User: What chemical problem does this site on the aspartate carbamoyltransferase regulatory chain from Nitrososphaerota pose? I am starting from a 67-residue minibinder.

Target: MVTRIKNGTVIDHIDGGNALHVLEALEIDGKEGDVITIALNVPSGKLKKKDIIKLENKFLEEDDTNKLAVIASSCTINIIKNFQLVEKRRVSLPDQIIRIFRCSNLACITNSEEHLESVIDVVDKDDIVLKCRYCSRLLDVNQLKYS

Starting binder: MKIIWTKEFRSETREEVKRLLREFFEAFERLADDDEILYIIISLRKEKGKNNKNYVRVTIEVNDDED

Expert: The target presents a strand edge, with backbone groups that need hydrogen-bond partners and greasy side chains such as Ile36, Ile38 and Leu40. Beside it lie a short helix and a charged loop running from Asp29 to Asp34. A binder must cover the hydrophobic surface without stranding polar groups. The starting design pairs its second strand with that edge and lays its first helix alongside. All structures and outcomes here are computed predictions, not measurements.

User: What do R22F and I40F do? Binder Arg22 forms a salt bridge with target Glu24, and binder Ile40 pairs with and leans on target Leu40.

Expert: The modelled interaction gets weaker, so the start remains the running best. Phe40 keeps the pairing, while Phe22 lies against target Leu20 and Glu24. Losing the salt bridge may contribute, though neither edit is isolated.

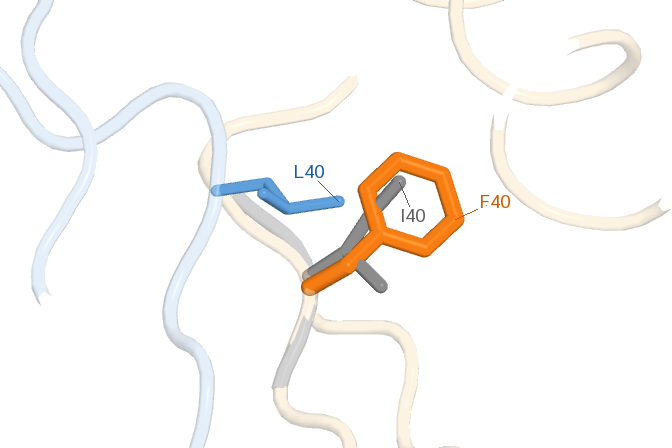
I40F beside target Leu40, with the old side chain gray, the new one orange and target residues blue. In every panel, a dashed line is a polar contact in that particular model; a bond that most other predictions lack is treated as absent in the text.

User: And V17E with L21I? Binder Val17 grazes target Asp29, and binder Leu21 grazes target Leu20.

Expert: The modelled interaction is about the same, and neither edit is kept. Glu17 sits near the like-charged target Asp29, and Ile21 brushes target Leu23. Gains and losses elsewhere may cancel.

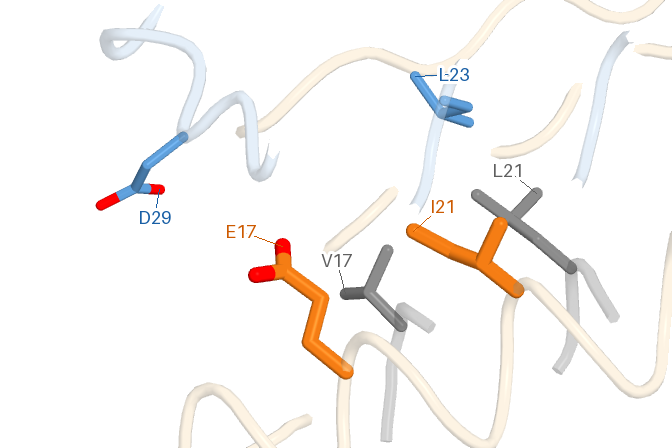
V17E and L21I near target Leu23 and Asp29.

User: What about L21G and I41L? Besides Leu21's light contact, binder Ile41 rests on target Ala39.

Expert: This variant has a much weaker modelled interaction and is dropped. No reliable pose emerges, so there are no contacts to read. Glycine removes a hydrophobic side chain and tends to destabilize helices, which is one possible cause.

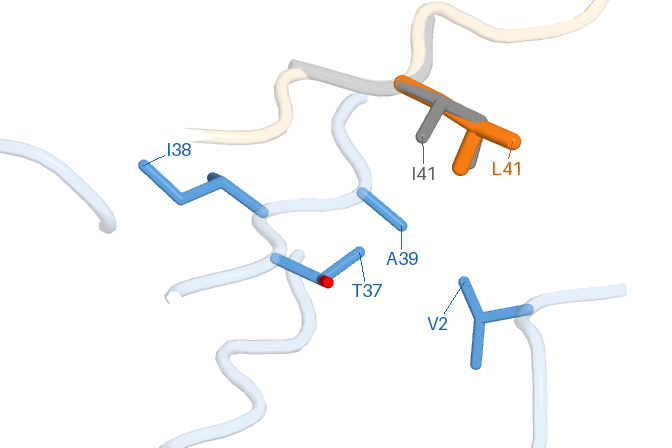
I41L with target Val2, Thr37, Ile38 and Ala39.

User: Suppose the edits are R14S and R45K. Binder Arg14 makes a salt bridge to target Asp29, and binder Arg45 lies on target Val35.

Expert: Little changes in the modelled interaction, and the running best stands. Ser14 still touches target Asp29, while Lys45 finds no lasting partner. That salt bridge appears dispensable.

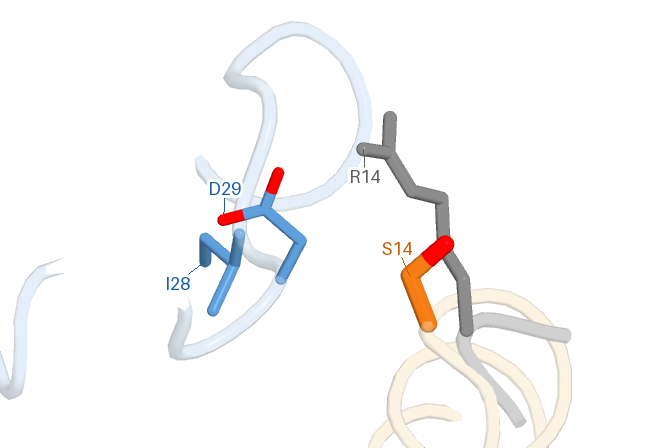
R14S near target Ile28 and Asp29.

User: How do E12I and L21E fare? Binder Glu12 hydrogen-bonds through backbone with target Lys31, and Leu21 skims target Leu20.

Expert: They leave the modelled interaction far weaker and are discarded. The binder's placement becomes uncertain. A carboxylate facing hydrophobic surface at position 21 could be costly, but E12I may share the blame.

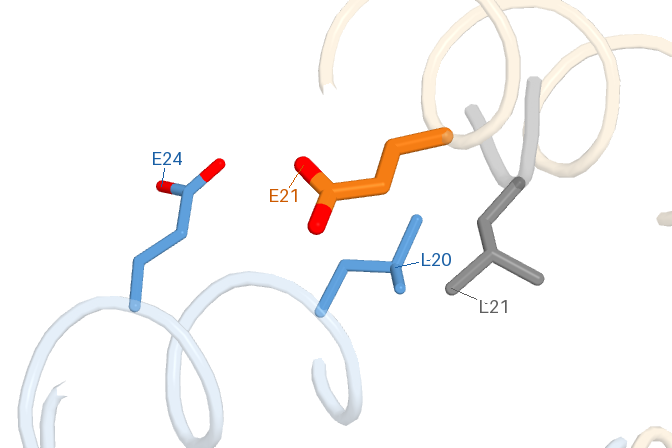
L21E laid onto the earlier pose, near target Leu20 and Glu24.

User: Take I41W and K46Y. Binder Ile41 covers target Ala39, and binder Lys46 meets target Gly33.

Expert: The modelled interaction weakens, so both are set aside. The pose shifts: Trp41 reaches target Val35, and Tyr46 pairs its backbone with target Gly30. Binder Glu12 loses its hydrogen bond and Arg14 its salt bridge. The large rings may not fit the original arrangement.

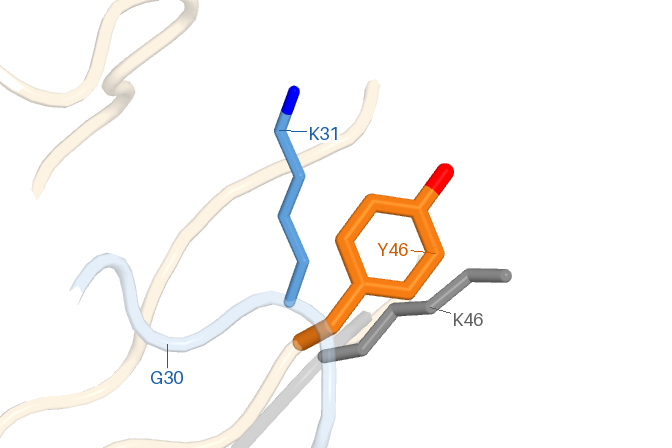
K46Y with target Gly30 and Lys31.

User: What happens with M1D and S43V? Binder Met1 has no stable target contact, and binder Ser43 just reaches target Ile36 and Thr37.

Expert: The modelled interaction gets stronger, making this the running best. Asp1 stays off the interface, and Val43 only brushes target Val35, Ile36 and Thr37, so contacts don't explain the gain. Valine's preference for strands might steady the pairing edge.

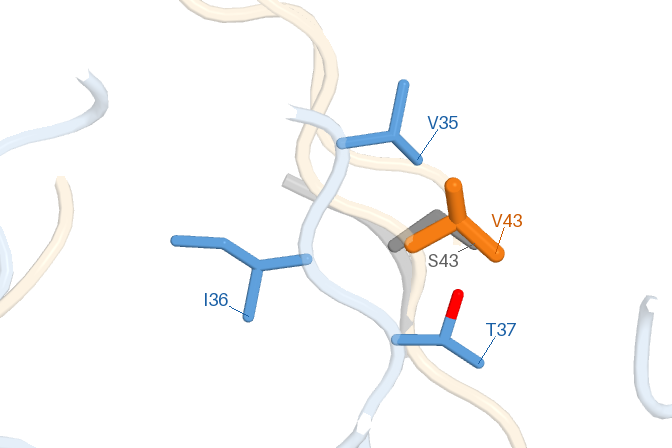
S43V beside target Val35, Ile36 and Thr37.

User: From there, what of L38T, V43Y and E61V? Binder Leu38 hydrogen-bonds through backbone with target Asn41, Val43 makes those light contacts, and Glu61 has no steady partner.

Expert: The modelled interaction holds roughly level, and nothing carries forward. Thr38 preserves the hydrogen bond, Tyr43 settles on target Thr37, and Val61 remains unengaged. Added contact evidently need not help.

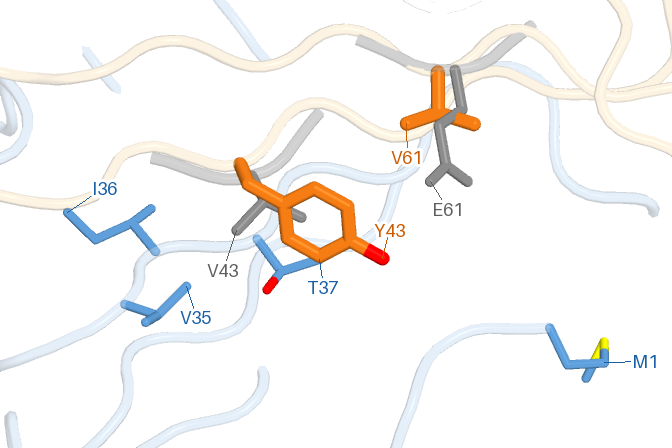
V43Y and E61V with target Met1, Val35, Ile36 and Thr37.

User: How about R14Q and L44N? Binder Arg14 now rests against target Asp29, while binder Leu44 contacts target Ile36 by both backbone and side chain.

Expert: A weaker modelled interaction results, leaving the running best unchanged. Gln14 stays on target Asp29, but the pose moves, Asn44 pairs with target Asp34, and binder Ile40 loses its backbone pairing. Since position 14 tolerates serine, losing the hydrophobic Leu44 seems the likelier cause.

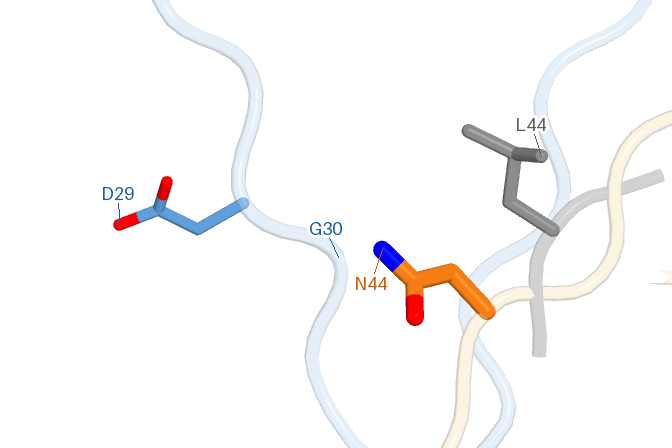
L44N near target Asp29 and Gly30.

User: Consider R14S, F25Y and K46A. Binder Arg14 touches target Asp29, Phe25 sits on target Ala19, Leu20 and Leu40, and Lys46 skims the target loop from Gly30 to Gly33.

Expert: Together they strengthen the modelled interaction and become the running best. Tyr25 contacts target Gly17 and Leu40 and hydrogen-bonds to target Asp51 and the Ala19 backbone. Ala46 pairs with target Gly30 and nestles against Lys31 and Glu32, while Ser14 keeps its contact. Tyrosine plausibly suits a greasy patch with a polar rim, though credit is shared.

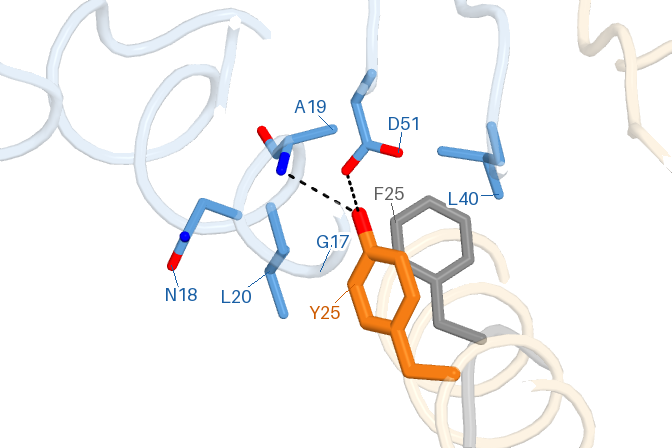
F25Y among target Gly17, Ala19, Leu20, Leu40 and Asp51.

User: What follows from Y25N, Y39M and I42W? Binder Tyr25 makes the contacts just described, Tyr39 grazes target Met1, Leu40 and Asn41, and Ile42 pairs with target Ile38.

Expert: The modelled interaction gets weaker, and the edits are dropped. Met39 meets target Val42, and Trp42 keeps its pairing while covering target Leu20, Ile38 and Leu40. Asn25 makes only faint contact, probably being too short to replace tyrosine's hydrogen bonds.

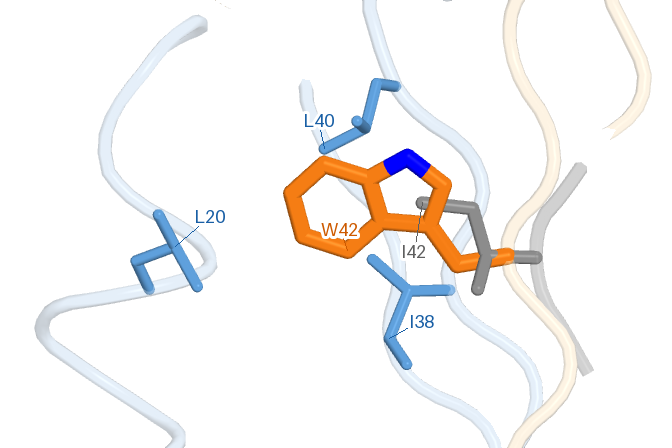
I42W with target Leu20, Ile38 and Leu40.

User: And L38N with R45H? Binder Leu38 bonds to target Asn41, and Arg45 leans on target Val35.

Expert: Here the modelled interaction weakens, so neither stays. Both new residues retain those contacts, but binder Ala46 leaves target Glu32 and binder Asn54 leaves target Lys31. The fit against the loop may be disturbed.

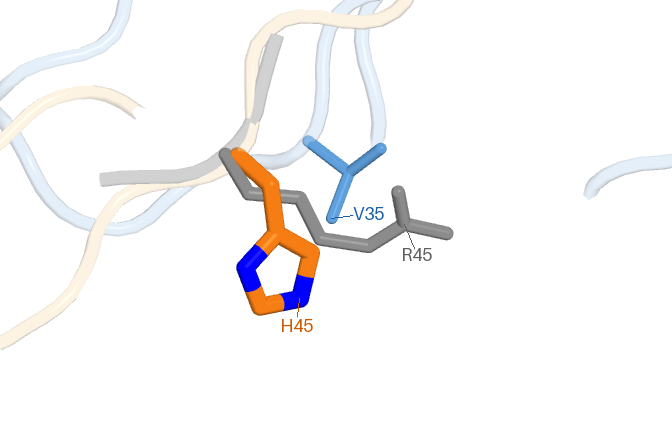
R45H beside target Val35.

User: What about L21F, I41V and A46I? Binder Leu21 now lies on target Leu20 and Leu40, Ile41 on target Val2 and Ala39, and Ala46 pairs with target Gly30.

Expert: The modelled interaction becomes much weaker, and the running best stands. Phe21 reaches target Leu20, Leu23 and Ile38, Val41 hardly meets the strand, and Ile46 switches its pairing to target Asp34. Extra bulk at 21 or 46 may displace neighboring contacts.

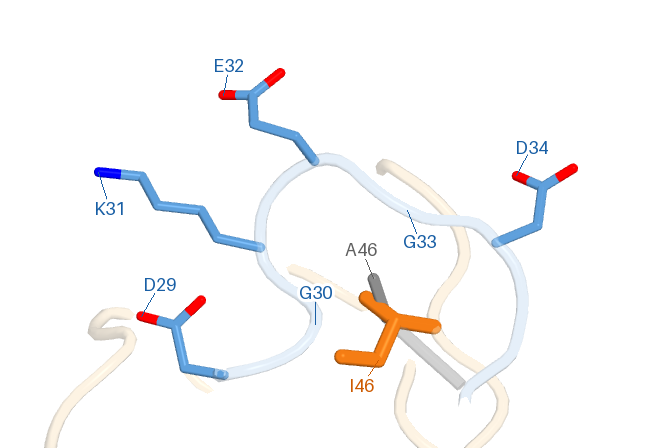
A46I along the target loop from Asp29 to Asp34.

User: How do L38F and R45L compare? Again, the old residues meet target Asn41 and Val35, respectively.

Expert: With these the modelled interaction is weaker, and they are not kept. Phe38 holds the backbone hydrogen bond, but Leu45 only skims target Gly30 and Val35. Binder Ala46 and Asn54 again lose loop contacts, suggesting that added hydrophobicity here does not improve the fit.

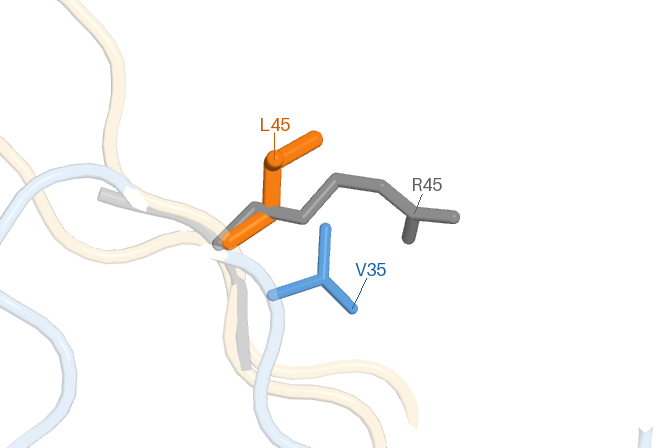
R45L beside target Val35.

User: Take F28L and E36P. Binder Phe28 rests on target Leu40 and Asn41, and binder Glu36, in a loop, has no consistent contact.

Expert: The modelled interaction grows stronger, and this variant becomes the running best. Leu28 touches only target Asn41, and Pro36 stays unengaged, so no new contact accounts for it. Proline may stiffen the loop before the pairing strand, or leucine may fit more easily.

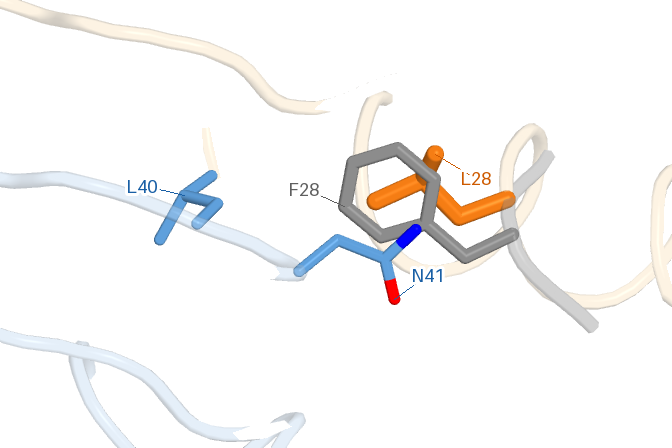
F28L near target Leu40 and Asn41.

User: What do K18R and R45F do? Binder Lys18 lies against target Leu20, and Arg45 against target Val35.

Expert: They make the modelled interaction weaker and are left out. Arg18 adds a salt bridge to target Glu24, and Phe45 stays on target Val35. However, binder Ala46 loses its pairing with target Gly30, which may outweigh the new charge pair.

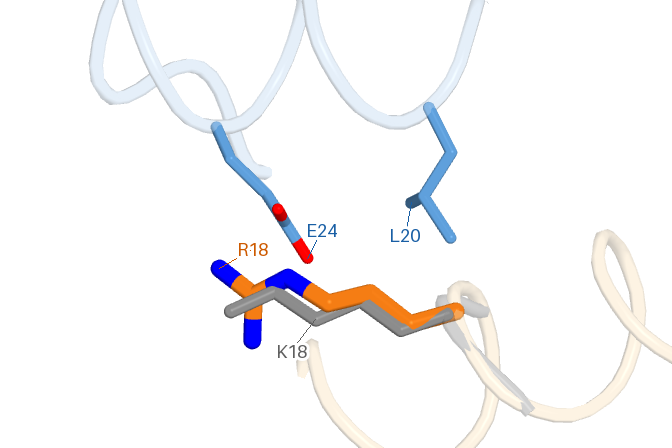
K18R with target Leu20 and Glu24.

User: And I37A, I41V and I60A? Binder Ile37 brushes target Lys49, Ile41 covers target Ala39, and Ile60 has no regular target partner.

Expert: The modelled interaction weakens, and the running best is retained. Ala37 and Ala60 gain nothing, Val41 only grazes the target strand, and binder Ala46 loses its pairing. Trimming these side chains could loosen the interface or the binder's own fold.

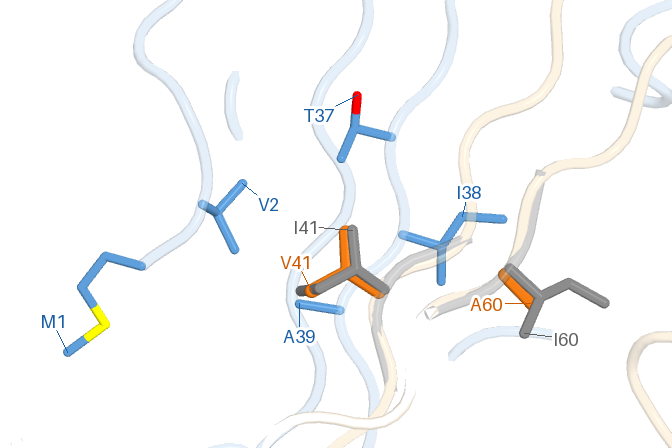
I41V and I60A with target Met1, Val2, Thr37, Ile38 and Ala39.

User: Which design is best overall?

Expert: The one carrying M1D, R14S, F25Y, F28L, E36P, S43V and K46A. Its modelled interaction is far stronger than the start's, and its interface is predicted with confidence.

Final binder: DKIIWTKEFRSETSEEVKRLLREFYEALERLADDDPILYIIIVLRAEKGKNNKNYVRVTIEVNDDED

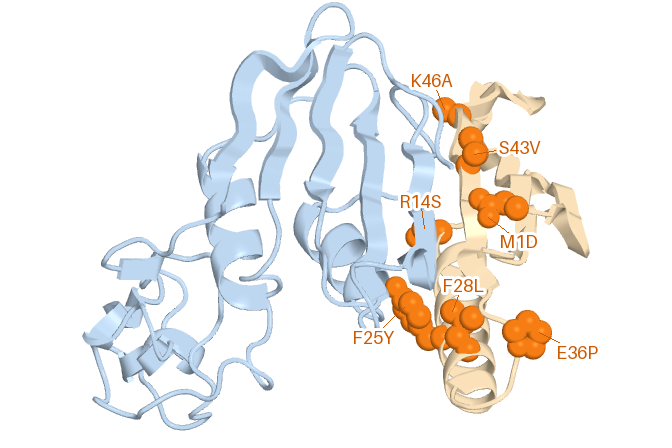
The whole final complex, with the target pale blue, the binder pale orange and side chains that differ from the start as orange spheres.

User: What does this target want from a binder?

Expert: The predictions favor an intact strand pairing, with binder Ile40, Ile42 and Leu44 bonding to the backbone of target Leu40, Ile38 and Ile36 and covering the nearby side chains. They favor isoleucine at binder position 41 over target Ala39, a long basic residue at 45 by target Val35, and a small one at 46 against the loop at target Gly30.

On the binder's helix, they favor a medium aliphatic residue at 21, Arg22 opposite target Glu24, and Tyr25 joining hydrophobic contact to hydrogen bonds with target Ala19 and Asp51. Position 14 needs no charge.

They disfavor variants with glycine, charge or a ring at binder position 21, a polar residue at 44, or bulk at 46. Because the edits come in groups, each preference is an inference, and extra contacts seem to bring little when they disturb the backbone pairing.